# Reshaping a nanobody against a MarR family regulator

The target was a MarR family transcriptional regulator from Pseudonocardiaceae. Its binding site was mostly helical, with leucines and alanines lying beside several acidic side chains.

Target sequence: MRLPHRSPLEALYEIVTTTTRGAEPALDALGLTMPTVYVLWAIDPDEPPPTMKAISERIDSTKSNLTFTTERLVELGYLTRTEDPSNRRFRVLALTPEGREAREAALAALDAACPLRKLGRKQLDQLFALLDHTLDD

Starting nanobody: EVQLVESGGGLVQPGGSLRLSCVGSGRTASANFHGWYRQAPGQEPEFLARIGKSDTTFYADSVKGRFTISRDLAKSTVYLQMDYLKPEDTAVYYCNAFNAKTQENAWGQGTQVTVSS

Predicted structure:
Amino acid sequence: MRLPHRSPLEALYEIVTTTTRGAEPALDALGLTMPTVYVLWAIDPDEPPPTMKAISERIDSTKSNLTFTTERLVELGYLTRTEDPSNRRFRVLALTPEGREAREAALAALDAACPLRKLGRKQLDQLFALLDHTLDD
Amino acid sequence: EVQLVESGGGLVQPGGSLRLSCVGSGRTASANFHGWYRQAPGQEPEFLARIGKSDTTFYADSVKGRFTISRDLAKSTVYLQMDYLKPEDTAVYYCNAFNAKTQENAWGQGTQVTVSS
């Protein structure tokens, strides 16, 4: 898709769609779609496994949508669902070793396909500051 | 660019077995996600099986229980054991190798499998 870039909104839309399209071959090789990637992205591998509720809040997903995407990731061998040791009523989402690698590869593919990689570090820091400002409450 | 080379296709009777091999070299020799796909004439490509770095496997429902993916990383070779073959399995079979670290994504030229009485 190529739109006339008359506004920041049009540029952002093209950046997102270009990024997603460019990553598709790698995502397909991993058995992933963007909904499953969002779940993997929301899990921080350096923190204790989050609850389903925490992930639902991070990605603004309905419980039914998250259940579906999570079941797919378990079938693929990228996640396990286990009981929260501190509260057996809740399930936590843990990355498997394969899931950690798939997550890293998926995010790297998105980064490689993203047109923002053309910017230098200073430009990216400036851009982030502007975007972060707009996302503040 | 180094390509993957499939072999082991051929003609087999229904109910028979075949073992496909896929040999990689160069950068594809270090790939850690491998898959098998097939395409029959006039149809979209179909995913069959995937194996990851930890040997975790995943199968399409259409072949689960009949096909087995495996590999020998020392030989840079991926295998697809196909049992209980049906006429519907007739297709060109392709292997895929994806290197998660370098993002290289490679395909073979394909090998024909024909299941006919």

Numbering runs sequentially along each chain, without an antibody scheme. All three of the nanobody's binding loops, CDR1, CDR2 and CDR3, touched the target at the start. However believable they look, the structures and binding effects described here were computed, and none was measured. Each variant was built on and compared with the working design, the best one up to that point.

## S54H + T56S

The CDR2 swaps S54H + T56S were expected to enhance affinity greatly. Binder His54 kept serine's backbone hydrogen bond to target Glu98 and added packing against Pro97 and Glu98. Where binder Thr56 had only grazed the target, Ser56 made hydrogen bonds to Glu98, as did the backbone of neighbouring Asp55. Binder Ala100 also met target Ala105. The loop probably fitted better around the glutamate, though neither swap can take sole credit. Both entered the working design.

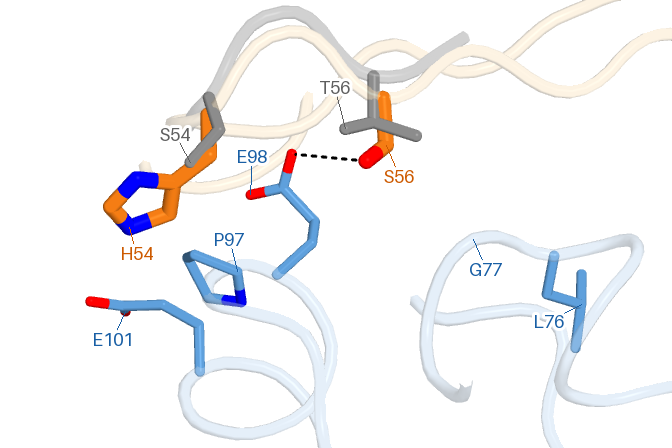
S54H + T56S near target Pro97 and Glu98, with old side chains gray, new ones orange and target residues blue. Only one of the repeated predictions is pictured each time, with dashes for its possible hydrogen bonds; the text follows the consensus of the predictions, so the two can differ.

## A29L + F58Y

A29L + F58Y was expected to reduce affinity and was set aside. Binder position 29, in CDR1, had no lasting target contact with either side chain. In CDR2, Tyr58 kept phenylalanine's packing against target Glu75 and Leu76 and added a hydrogen bond to Arg72. Binder His54 gained a hydrogen bond to target Glu101, while binder Gln103 lost touch with target Ala108. These contacts do not readily explain the decline.

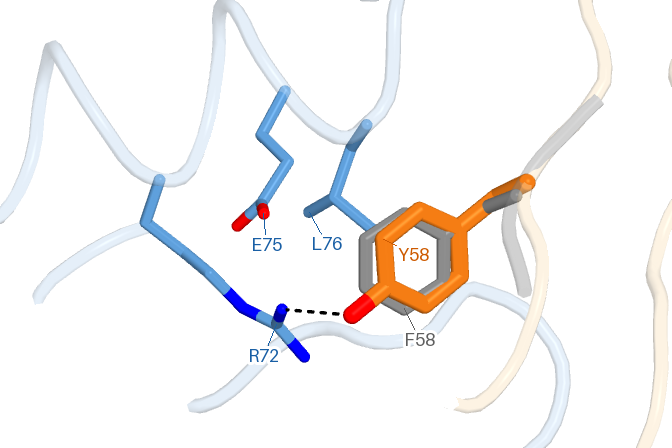
F58Y beside target Arg72, Glu75 and Leu76.

## F33Y + G52F

A large drop in affinity was predicted for F33Y + G52F, and the variant could not be placed reliably on the target. Binder Phe33, in CDR1, had nestled among target Leu30, Tyr78, Glu98, Glu101 and Ala102, while Gly52, in CDR2, had just brushed Glu98. An added hydroxyl in that snug patch, or a ring where there had been no side chain, may have been too much to accommodate.

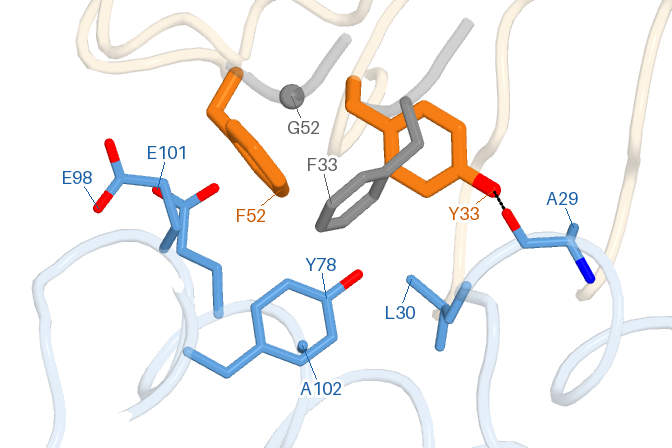
F33Y + G52F with target Leu30, Tyr78, Glu98 and Glu101.

## H54S + N105S

Together, H54S + N105S were expected to reduce affinity sharply, and no dependable binding arrangement emerged. Restoring serine removed the binder ring that had rested on target Pro97 and Glu98. In CDR3, Asn105 had hydrogen-bonded to the backbone of target Pro25, which a shorter serine might not reach. Either loss could have mattered.

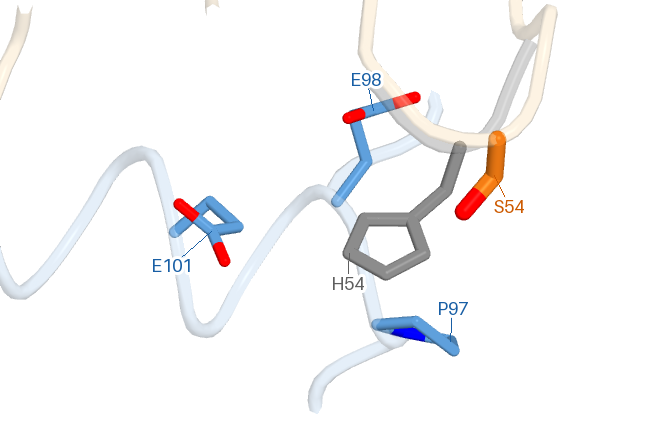
H54S laid onto the earlier design's pose, near target Pro97, Glu98 and Glu101.

## G52Y + K53Y

With G52Y + K53Y, expected affinity fell steeply, leaving the nanobody's position uncertain. Binder Gly52 had lain close to target Glu98, and the backbone of binder Lys53 had hydrogen-bonded to that glutamate. Adjacent bulky rings may have crowded this stretch of CDR2, or the loop may have needed glycine's flexibility.

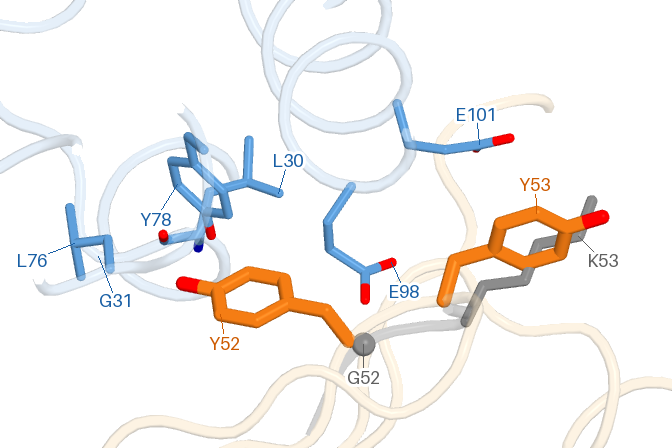
G52Y + K53Y overlaid on the earlier design's pose, with target Leu30, Tyr78, Glu98 and Glu101.

## F33H + K53H

The variant F33H + K53H was expected to reduce affinity. Of phenylalanine's broad contacts, binder His33 retained only target Leu30. Binder His53 kept the backbone bond to target Glu98 and added packing and a hydrogen bond with Glu101. However, binder Asp55 and Ser56 lost their backbone bonds to Glu98, and binder Ala100 left target Ala105. The smaller, more polar ring at 33 probably filled its patch less well.

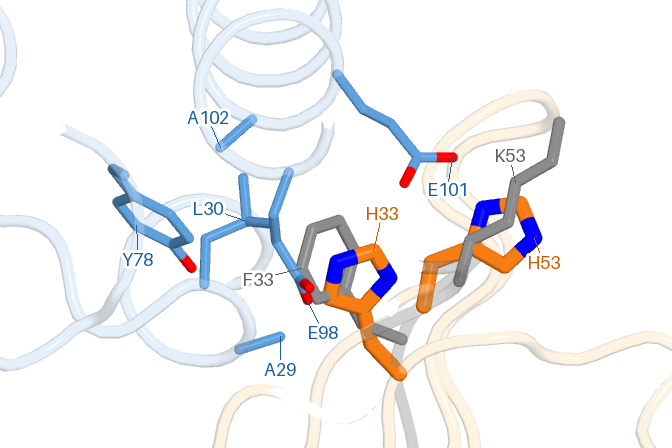
F33H + K53H among target Leu30, Tyr78, Glu98 and Glu101.

## K53Y + S56H

K53Y + S56H brought a large predicted reduction in affinity, with no trustworthy model of the complex. Both original binder residues had hydrogen-bonded to target Glu98, and Ser56 had also packed against it. Larger side chains plausibly disturbed that close fit, although their separate effects are unknown.

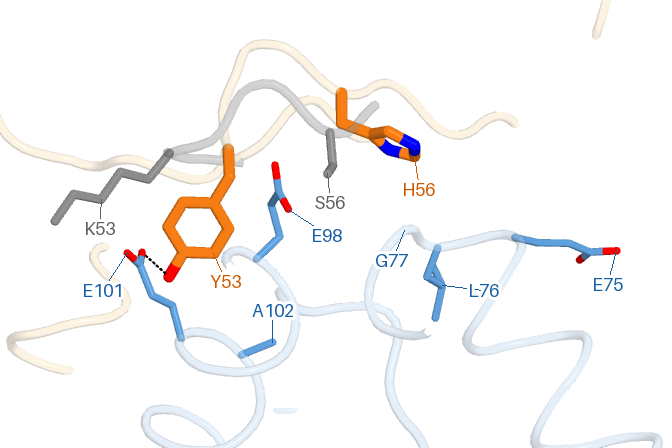
K53Y + S56H near target Leu76, Gly77, Glu98 and Glu101.

## G52D + D55N

Affinity was expected to be much lower with G52D + D55N, and the variant found no convincing placement. Aspartate at binder position 52 would put both bulk and negative charge near target Glu98. Binder Asp55 had bonded to Glu98 through its backbone, which asparagine could in principle still do, so position 52 is the likelier suspect.

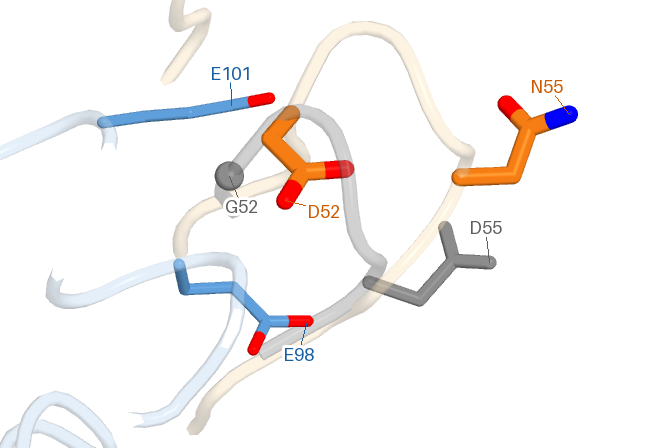
G52D + D55N beside target Glu98 and Glu101.

## A31G + F58Y

The pairing A31G + F58Y was expected to enhance affinity, and both swaps joined the working design. Binder Tyr58 again added a hydrogen bond to target Arg72 while resting on Glu75 and Leu76. Position 31, in CDR1, made no persistent contact before or after. Binder Lys53 gained packing against target Glu101, binder Asn32 lost its hydrogen bond to that residue, and binder Ala100 lost contact with target Ala105.

The same tyrosine had accompanied a decline when paired with A29L, so its new bond alone cannot explain the outcome. The CDR1 partner apparently mattered, perhaps through loop shape.

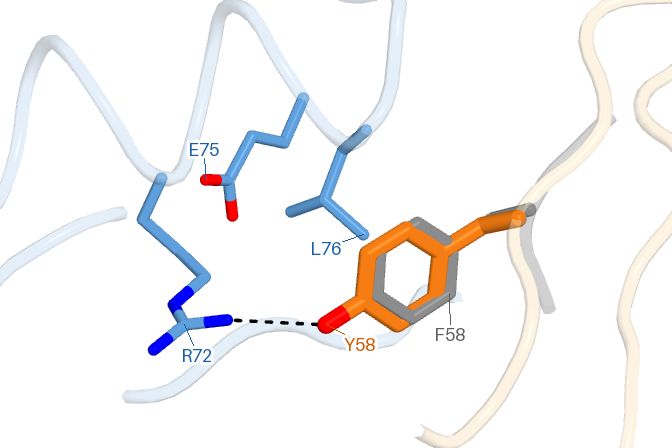
F58Y with target Arg72, Glu75 and Leu76.

## R50S + Y58F

R50S + Y58F was expected to reduce affinity greatly, and its binding geometry was unresolved. Binder Arg50, in CDR2, had hydrogen-bonded to the backbone of target Asp28 and Ala29 while lying against Ala29 and Leu30. Serine is probably too short to do both jobs. Reverting binder Tyr58 also removed the hydroxyl available to target Arg72.

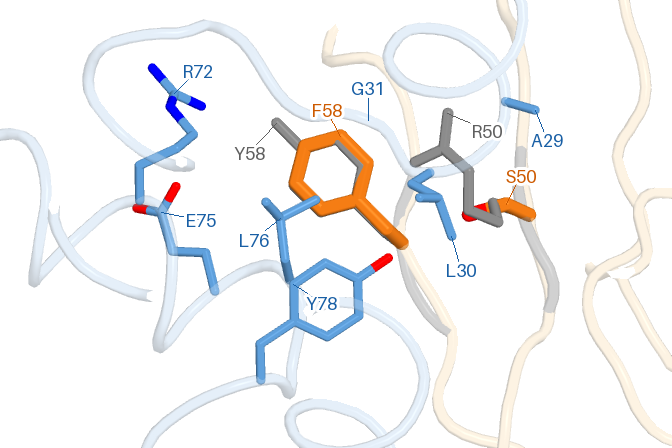
R50S + Y58F laid onto the earlier design's pose, with target Ala29, Leu30, Arg72 and Leu76.

## N32S + K53I

A gain in affinity was expected from N32S + K53I, which became the working design. Neither asparagine nor serine at binder position 32 held a steady contact. Binder Ile53 gave up lysine's salt bridge to target Glu101 but kept the packing there and the backbone bond to Glu98. The charge pair thus seemed dispensable, though the contacts do not explain the improvement.

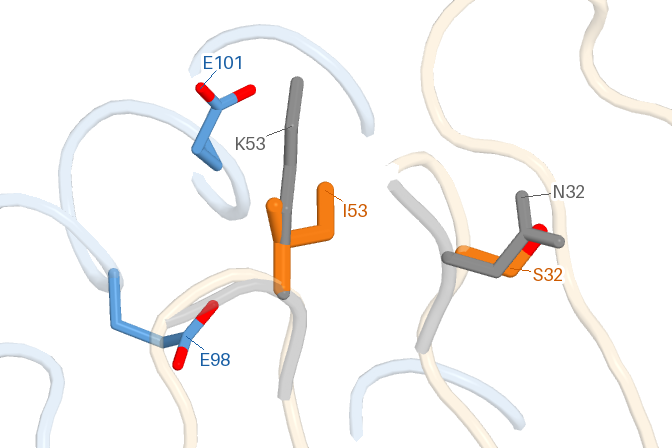
N32S + K53I near target Glu98 and Glu101.

## R50K + F98A

For R50K + F98A, the prediction was a severe loss of affinity, without a reliable complex. Lysine kept the charge of binder Arg50 but lacked its branched, hydrogen-bonding tip, which may suit the backbone of target Asp28 and Ala29. In CDR3, alanine removed the Phe98 ring that had covered target Ala26, Ala29 and Leu30. Both swaps probably weakened the hold on the same helix.

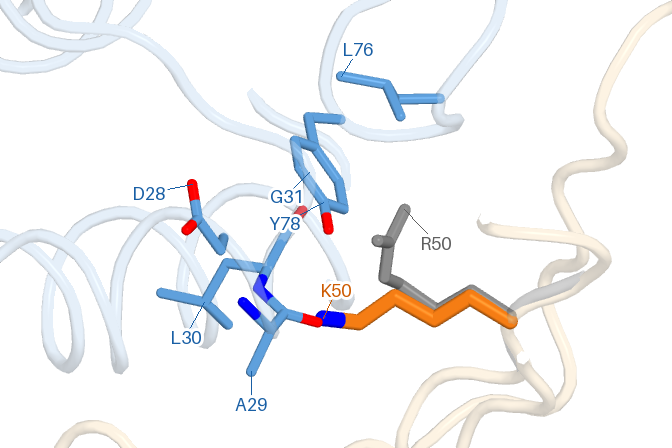
R50K overlaid on the earlier design's pose, beside target Asp28, Ala29 and Leu30.

## H54Y + Q103W

H54Y + Q103W was expected to reduce affinity by a wide margin. Binder Tyr54 preserved histidine's contacts and also reached target Glu101. In CDR3, Gln103 had hydrogen-bonded to the backbone of target Ala105 and touched Ala108 and Ala109, whereas Trp103 lay against Ala108 and Ala112 without that bond. Losing the polar anchor may have outweighed any added packing, but the tyrosine could also have contributed.

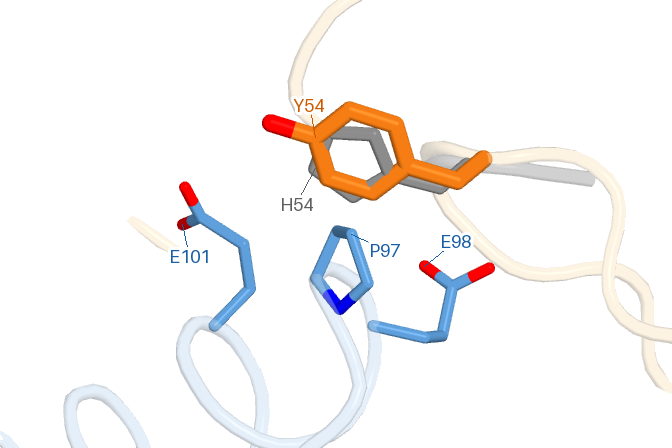
H54Y beside target Pro97, Glu98 and Glu101.

## R50L + Y58W

Lower affinity was expected for R50L + Y58W, and the nanobody was modelled in a different orientation. Binder Leu50 touched target Ala105, far along the chain from arginine's partners. Binder Trp58 lay against target Ala29, Leu30, Glu101 and Ala105, where tyrosine had rested on Glu75 and Leu76. Leucine cannot make arginine's side-chain hydrogen bonds, which may have helped set the original orientation.

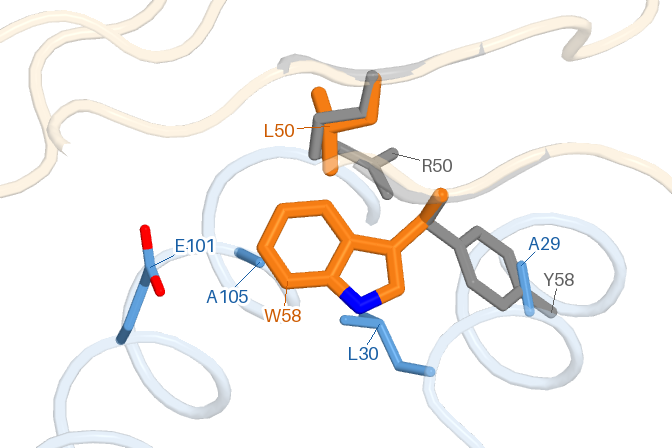
R50L + Y58W with the old binder laid onto the new pose, near target Ala29, Leu30, Glu101 and Ala105.

## I53V + N96V

The swaps I53V + N96V were expected to reduce affinity steeply, and no credible placement was found. Binder Ile53 had packed against target Glu101 and bonded through its backbone to Glu98, while Asn96, in CDR3, had only skimmed target Ala29. These contacts hardly account for so large an effect, and altered loop shape is one possibility.

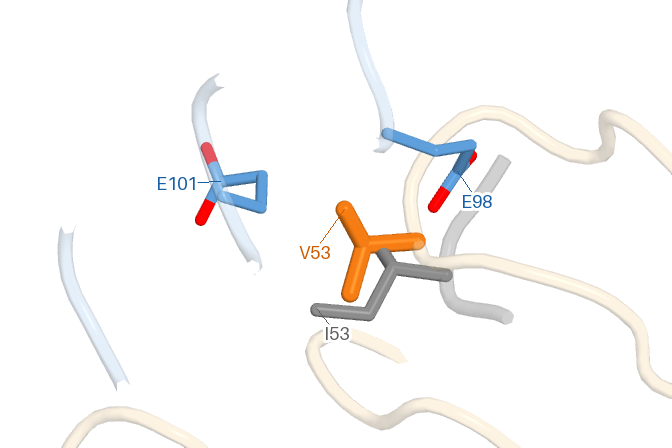
I53V near target Glu98 and Glu101.

## The final design

The best design carried A31G + N32S + K53I + S54H + T56S + F58Y. Together these swaps were expected to enhance affinity greatly over the start, and the interface was predicted with confidence.

Final sequence: EVQLVESGGGLVQPGGSLRLSCVGSGRTASGSFHGWYRQAPGQEPEFLARIGIHDSTYYADSVKGRFTISRDLAKSTVYLQMDYLKPEDTAVYYCNAFNAKTQENAWGQGTQVTVSS

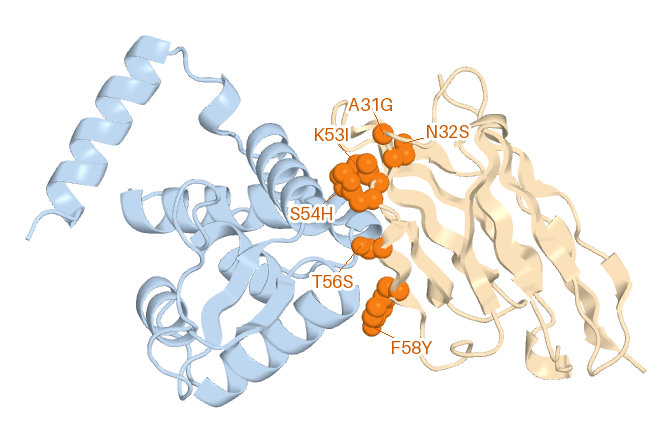
The final complex, with the target pale blue, the binder pale orange and side chains that differ from the start as orange spheres.

## What this target wants from a binder

The predictions favored a CDR2 loop fitted closely around target Glu98, with backbone hydrogen bonds from binder positions 53 to 56. The preferred loop had glycine at 52, isoleucine at 53 against target Glu101, histidine at 54 against target Pro97, and a small, hydrogen-bonding serine at 56.

Around target Leu30, they favored phenylalanines at binder positions 33 and 98 for nonpolar packing, and arginine at 50 to reach the target's backbone. The amide-bearing binder residues Gln103 and Asn105 bonded to further stretches of target backbone. Binder Tyr58 supplied a ring against target Glu75 and Leu76, although its bond to Arg72 was absent from the final model.

The predictions disfavored variants that replaced binder Gly52 or Arg50, made Phe33 more polar, trimmed Phe98 or Asn105, or put large rings at 56 or 103. Because every swap came with a partner, these are cautions about combinations, and each residue's share remains an inference.